Target, a DUF3617 domain-containing protein from unclassified Betaproteobacteria (possibly a single domain of it): MTALLLTASAPVFAVAMQPGEWEFNSTTTSPLFATAQNSVFKYCVTKQDADNPEAWMARQSEKGECKLTPGERTADSMKWKMSCPRTNLHGSGAARLTGPATLEGEMKLAGNFQGHAVQMSTRMSGKRLGPCKS

Starting binder, a nanobody (VHH): QVQLQESGGGLVQPGGSLRLSCAASGRTSGIISMSWFRQAPGKEREFVAVANWEGNRTFYADSVQGRFTVSRDDAKNTVYLQMNSLKPEDTAVYYCAIFVRYGIFGYSPYWGQGTQVTVSS

Modelled complex:
Amino acid sequence: MTALLLTASAPVFAVAMQPGEWEFNSTTTSPLFATAQNSVFKYCVTKQDADNPEAWMARQSEKGECKLTPGERTADSMKWKMSCPRTNLHGSGAARLTGPATLEGEMKLAGNFQGHAVQMSTRMSGKRLGPCKS
Amino acid sequence: QVQLQESGGGLVQPGGSLRLSCAASGRTSGIISMSWFRQAPGKEREFVAVANWEGNRTFYADSVQGRFTVSRDDAKNTVYLQMNSLKPEDTAVYYCAIFVRYGIFGYSPYWGQGTQVTVSS
């Protein structure tokens, strides 16, 4: 009789982003671009956002007409899938905290828009700067 | 949620000039760049030029460097492509594209319907 041991992988504790003003540096590459596209931007991450970043990302994705579907989550990481019907883009992403006030992430999107292959790869890092400015 | 409208295409002789416009309307907050791409019959879509919203930087494909100039009008959410010294190989459908940041980790491209540029004698 073979005993099947089911080990539940549950986080010992939930590690959330610290709320505050965060600065993100992203780099997007694609075979369609002559050069990588770089962006530096800031967000005020609220406690609500930090406690449920998947819901926050999903709300932002809906503004771009994309559906974010949460995937695996661990104590310091999360994964997701992305589907964008209007542009026929699909992909997945992952992010992890690399410290209490730092994170790294990536996302890849691919599809076929107006009959042409589109691929995009984004790499991102984030750093908390301090409290949000009012 | 963003709509793009290209205009300014047409028929022109070699050595001539055209100016394309691309106007963005709708939900335009979060735009980070506006670009031009082109596709000739039987060829892959290729990058032509980009105007980055932040930093006021521009980049060009080697094939158009020195002949094409991209500019933008922030108040109108509009980018222009001035095409000088046109050659038959510039014949293509020209597409405007924007990249809009949404959320922390994503961009969404939006493409216009395109405008035909034909360079022939």

The site comprised a target β-sheet and its neighbouring helices and loops. With each chain numbered sequentially, not by an antibody scheme, the binder's CDR3 placed Ile104 and Phe105 in a hydrophobic pocket that included target Phe24, Trp56, Met57, Trp80 and Met124. The binder's framework met target loop residues Leu32, Ala34, Phe113, Gln114 and His116.

All structures and binding effects described here were predicted by computation, and none was measured experimentally. Each mutant was made from and compared with the template, the best design up to that point.

## Mutant 1: positions 50 and 101

Combining p.Val50Leu in CDR2 with p.Arg101Asn in CDR3 lowered the rank. Binder Val50 had only grazed target Gln37, while Arg101 had lain against target Phe41. The mutant could not be placed reliably on the target, so its contacts were unknown, and neither edit could be singled out.

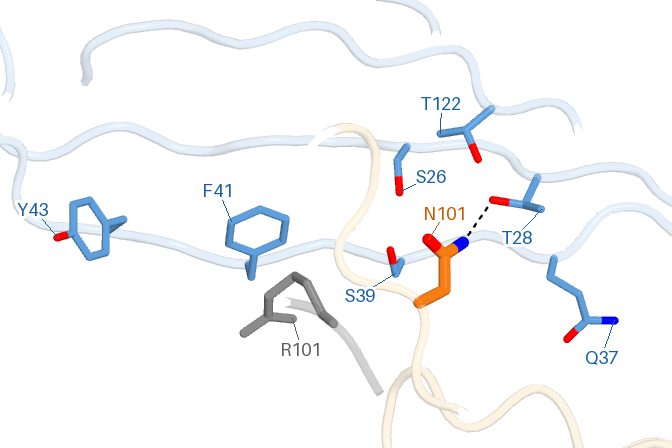
The p.Arg101Asn edit near target Ser39, Phe41 and Tyr43, with the old side chain gray, the new one orange and target residues blue. Dashes in these pictures mark polar contacts in a single prediction; a bond that most other predictions lack is treated as absent in the text.

## Mutant 2: position 107

The CDR3 edit p.Tyr107Ile ranked higher, and this mutant became the template. Tyrosine had hydrogen-bonded to target Ser26, whereas isoleucine rested on nearby Thr28. Binder Arg101 took over the bond to Ser26, which may have offset the missing hydroxyl. Binder Gln39 lost its hydrogen bond to target His116.

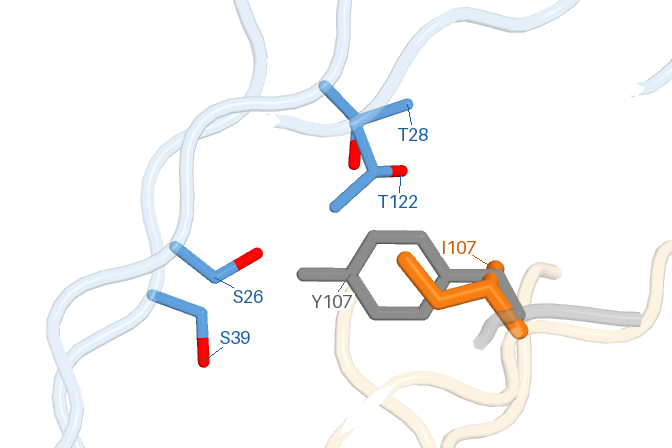
The p.Tyr107Ile edit beside target Ser26, Thr28, Ser39 and Thr122.

## Mutant 3: position 105

With p.Phe105Tyr the rank was essentially unchanged, and the template was retained. The ring still met target Met57, Trp80, Met107 and Met124, but no longer Ala95 or Gly105. The pocket appeared to tolerate a hydroxyl without benefiting from it.

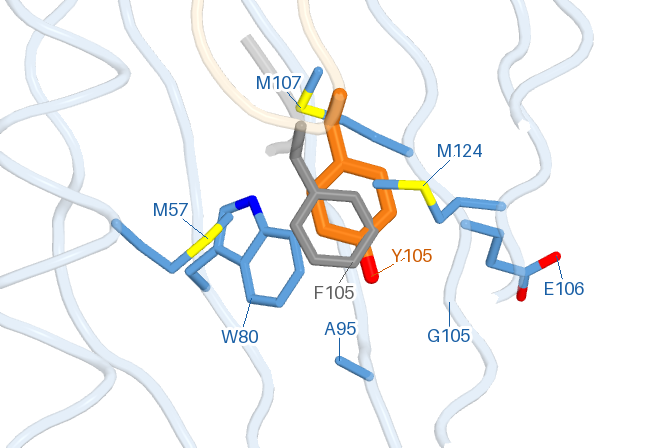
The p.Phe105Tyr edit among target Met57, Trp80, Met107 and Met124.

## Mutant 4: position 105

The p.Phe105Leu mutant ranked about level with the template and was not adopted. Leucine kept target Met57, Trp80 and Met124 as partners while giving up Ala95, Gly105 and Met107. This suggested that hydrophobic bulk mattered more here than aromaticity.

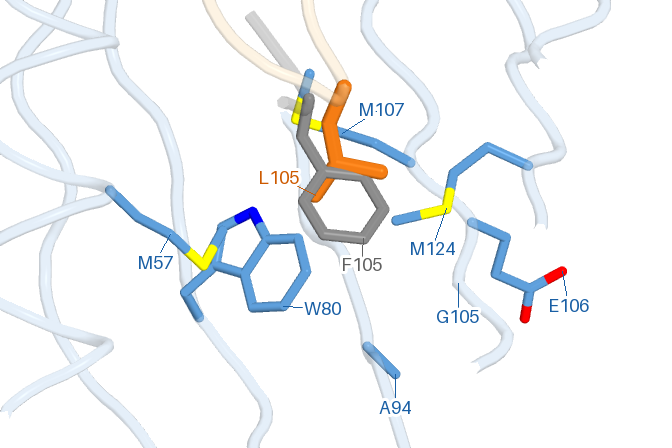
The p.Phe105Leu edit with target Met57, Trp80 and Met124.

## Mutant 5: position 105

A weaker binder was expected from p.Phe105Asp, so phenylalanine stayed. Aspartate made only marginal contact with target Met57, Met107 and Met124, and the packing against Trp80 was gone. A short, charged side chain probably left the pocket underfilled and was costly to remove from water.

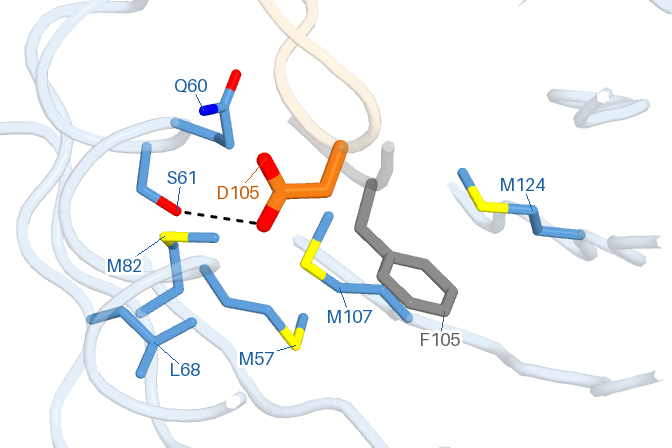
The p.Phe105Asp edit near target Met57, Met107 and Met124.

## Mutant 6: position 106

The CDR3 edit p.Gly106Leu raised the rank and was carried forward. Glycine had scarcely reached target Met107, but leucine packed against it and against target Ser61, Gly64 and Cys66, while binder Tyr102 lost its contact with Ser61. The added side chain probably filled space between the target's sheet and the helical segment opposite.

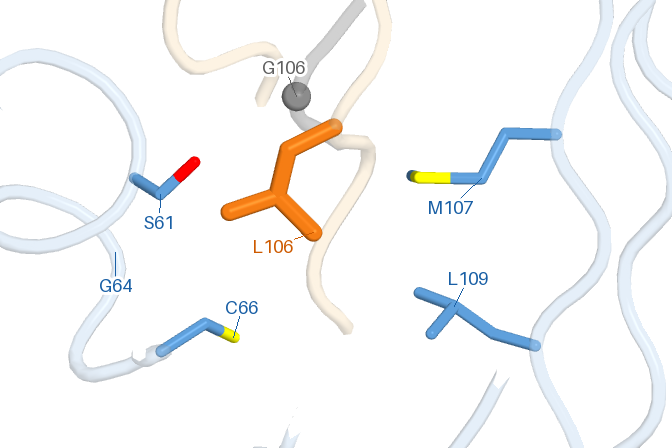
The p.Gly106Leu edit among target Ser61, Gly64, Cys66 and Met107.

## Mutant 7: positions 105 and 110

Together, p.Phe105Thr and p.Tyr110Gln ranked lower and were discarded. Threonine retained target Met57, Trp80 and Met107 but lost other pocket partners, including Ala95 and Met124. At the end of CDR3, Tyr110 had leaned on target Arg86, whereas glutamine only brushed Arg86 and Thr87. Both edits traded a ring for a smaller polar group, and either could have been responsible.

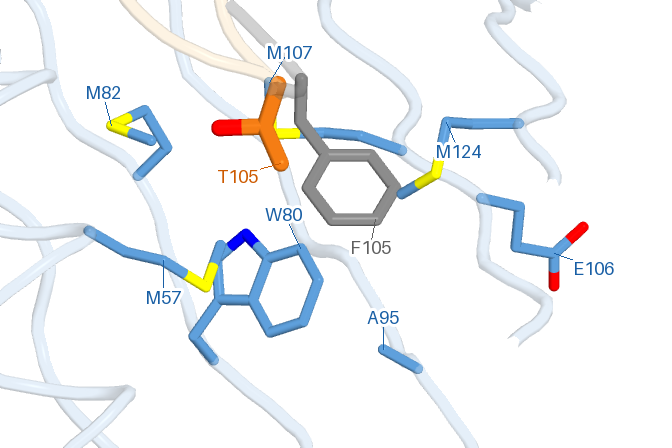
The p.Phe105Thr edit with target Met57, Trp80, Ala95 and Met124.

## Mutant 8: position 108

The rank hardly moved with p.Ser108Leu in CDR3, and the template stood. Serine's hydrogen bond to target Arg86 gave way to leucine packing against target Gly64 and Cys66. The polar loss and the packing gain may have roughly cancelled.

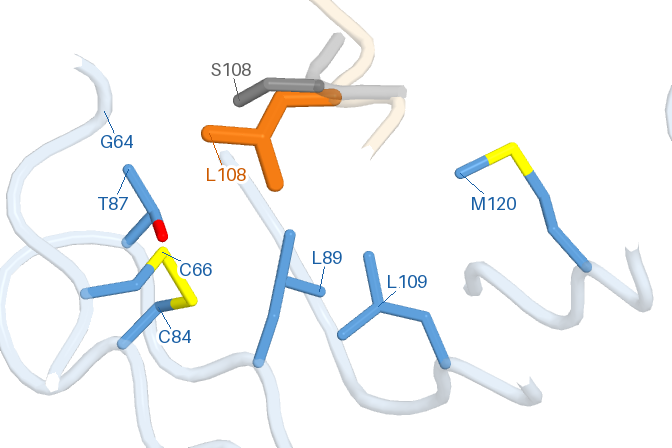
The p.Ser108Leu edit near target Gly64, Cys66, Thr87 and Leu89.

## Mutant 9: positions 32 and 59

Pairing p.Ile32Val in CDR1 with p.Phe59Met in CDR2 made no appreciable difference to the rank, and neither was kept. Valine, like isoleucine, skimmed target Gln37 and Ser39, and methionine replaced phenylalanine against target Thr35. The preserved contacts and hydrophobic character were consistent with this result.

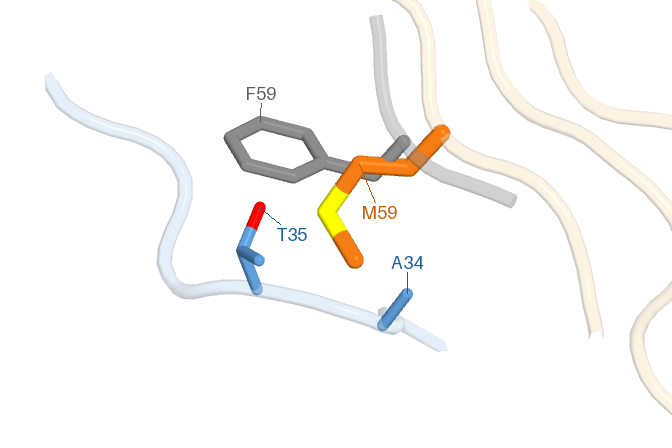
The p.Phe59Met edit beside target Ala34 and Thr35.

## Mutant 10: positions 27 and 107

The mutant carrying p.Arg27Glu in CDR1 and the reversion p.Ile107Tyr was expected to be a stronger binder and became the template. In place of isoleucine's contact with target Thr28, tyrosine hydrogen-bonded to Ser26 and packed against Ser26 and Thr122. Binder residue 27 lay just within reach of target Lys63 before and after, so reversing its charge may have turned repulsion into attraction. Neither edit could be credited alone, particularly as isoleucine had outranked tyrosine in an earlier background.

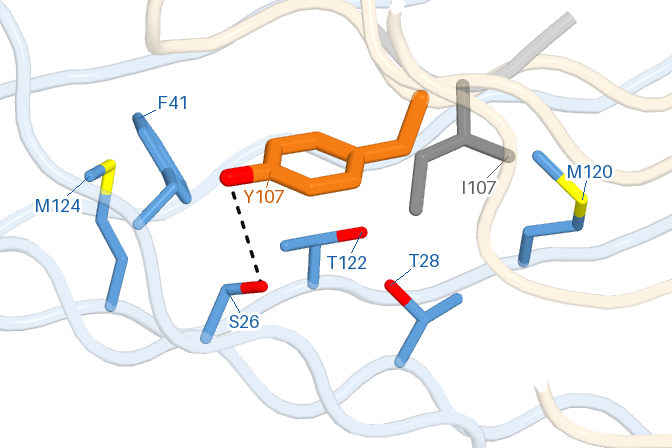
The p.Ile107Tyr edit with target Ser26, Thr28 and Thr122.

## Mutant 11: positions 59 and 107

The rank fell with p.Phe59Asn and p.Tyr107Asp, leaving the template unchanged. Binder Phe59 had covered target Ala34 and Thr35, but asparagine found no lasting partner. Aspartate lacked tyrosine's hydrogen bond and packing, and only grazed target Ser26, Thr28 and Met120. Removing either ring could have accounted for the decline.

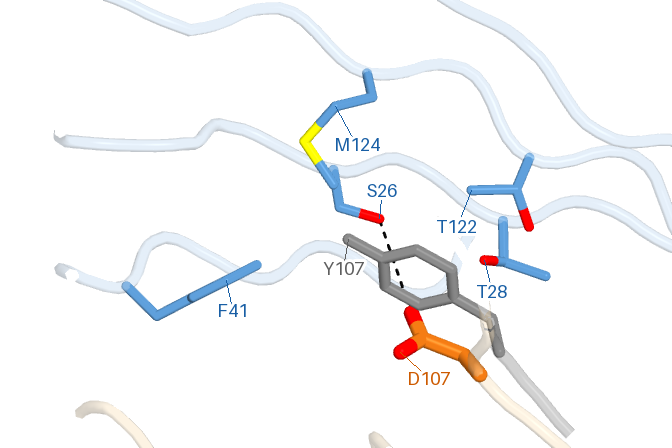
The p.Tyr107Asp edit near target Ser26, Thr28 and Thr122.

## Mutant 12: position 102

The CDR3 edit p.Tyr102Arg ranked far lower and was rejected. Both side chains lay against target Lys63 and Gly64, so the local contacts did not explain so large a drop. Repulsion from Lys63 may have contributed, as may losses elsewhere: the backbone hydrogen bond from binder Val2 to target Arg86, and the packing of binder Ile32 and Phe99 against target Ser39 and Gln37, respectively.

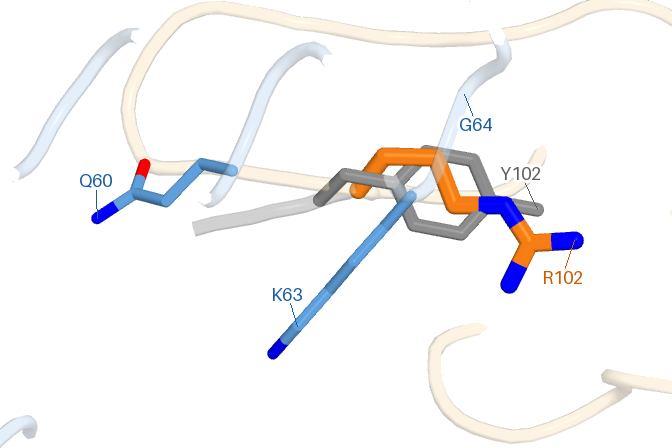
The p.Tyr102Arg edit beside target Gln60, Lys63 and Gly64.

## Mutant 13: position 100

Introducing p.Val100Leu in CDR3 gave a higher rank and a new template. Neither side chain touched the target consistently, so any effect was probably indirect, perhaps through loop shape. Binder Tyr110 gained packing against target Gly64, while hydrogen bonds from the binder's Ile104 backbone to target Gln60 and from binder Tyr107 to target Ser26 disappeared. These shifts offered no clear explanation.

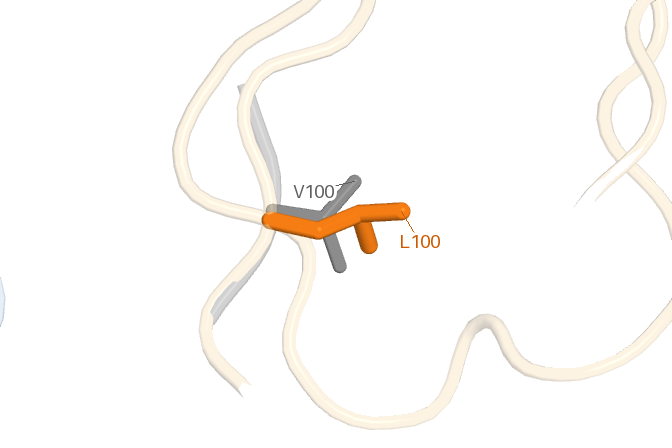
The p.Val100Leu edit, with no target residue near enough to be drawn.

## Mutant 14: position 110

The p.Tyr110Asp mutant was expected to be a weaker binder and was dropped. Tyrosine had packed against target Gly64, Arg86 and Thr87 and hydrogen-bonded to the Gly64 backbone. Aspartate instead formed a salt bridge with target Arg86 and touched Phe113, while binder Val2 lost its backbone bond to Arg86. The charge pair apparently could not replace the ring's broader fit.

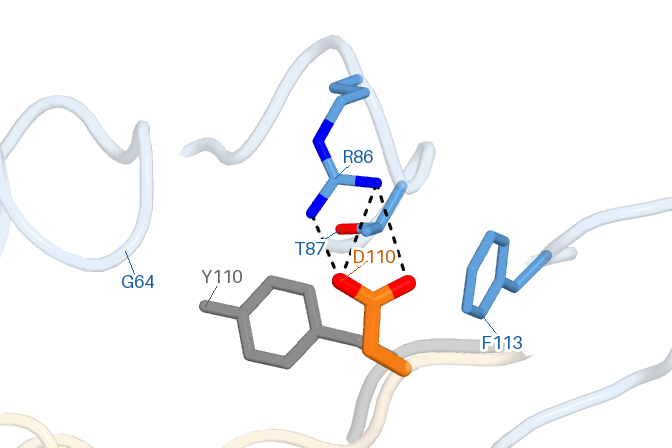
The p.Tyr110Asp edit among target Gly64, Arg86, Thr87 and Phe113.

## Mutant 15: position 108

The edit p.Ser108Glu ranked lower, and serine was retained. In this template, serine lightly touched target Thr87, Leu89, Leu109 and Met120. Glutamate packed along target Gly64, Glu65 and Cys66 and hydrogen-bonded to the backbone of the latter two, but binder Tyr110 lost its bond to Gly64. Since leucine had been tolerated earlier, the likelier cost was charge rather than size, given the hydrophobic neighbours and the acidic Glu65.

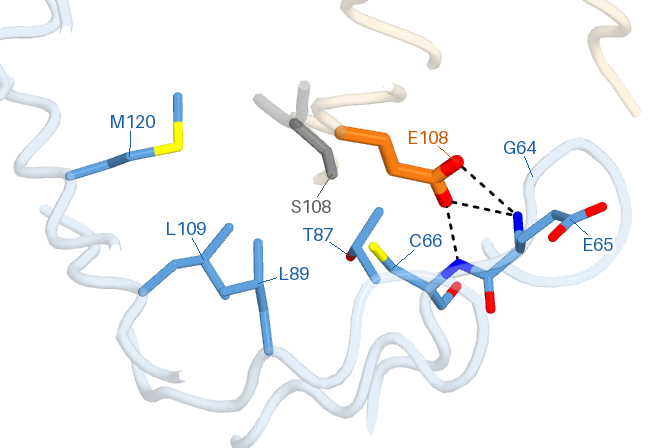
The p.Ser108Glu edit near target Gly64, Glu65, Cys66 and Leu89.

## The final design and the target's preferences

Mutant 13 was the best design overall. It ranked far higher than the start, had a confidently predicted interface, and differed by p.Arg27Glu, p.Val100Leu and p.Gly106Leu.

Final sequence: QVQLQESGGGLVQPGGSLRLSCAASGETSGIISMSWFRQAPGKEREFVAVANWEGNRTFYADSVQGRFTVSRDDAKNTVYLQMNSLKPEDTAVYYCAIFLRYGIFLYSPYWGQGTQVTVSS

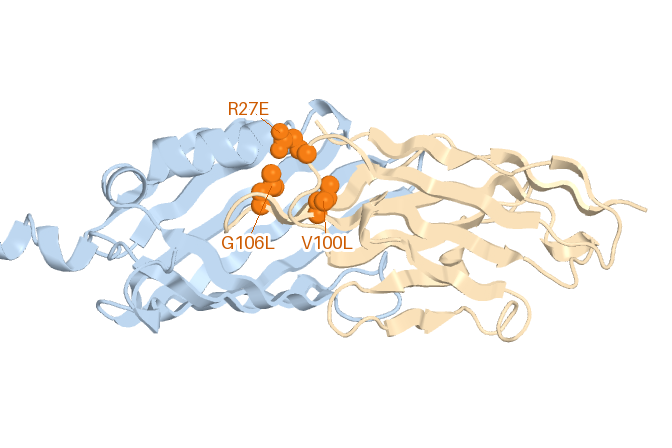
The whole final complex, with the target pale blue, the binder pale orange and side chains that differ from the start as orange spheres.

The predictions favored a largely hydrophobic CDR3 as the core of the interface. Binder Ile104 and Phe105 occupied the pocket, where position 105 accepted phenylalanine, tyrosine or leucine, and leucine was preferred to glycine at 106. Tyrosine was favored over arginine at 102 and over aspartate at 110. Position 107 accommodated tyrosine or isoleucine against the sheet, and 108 accepted uncharged serine or leucine. Leucine was favored at 100 despite lacking steady target contact, whereas support for glutamate at 27 came only from a paired edit. Binder Phe99 and Pro109, and framework Phe37, Arg45, Phe47 and Trp111, also carried the modelled interface but, like Ile104, were never varied.

The predictions disfavored acidic side chains at binder positions 105, 108 and 110, and especially arginine at 102. Paired replacements of aromatic rings with smaller polar groups also fared poorly. Overall, they favored filling this site with uncharged bulk over adding charges to CDR3, even charges that formed a new salt bridge or hydrogen bonds.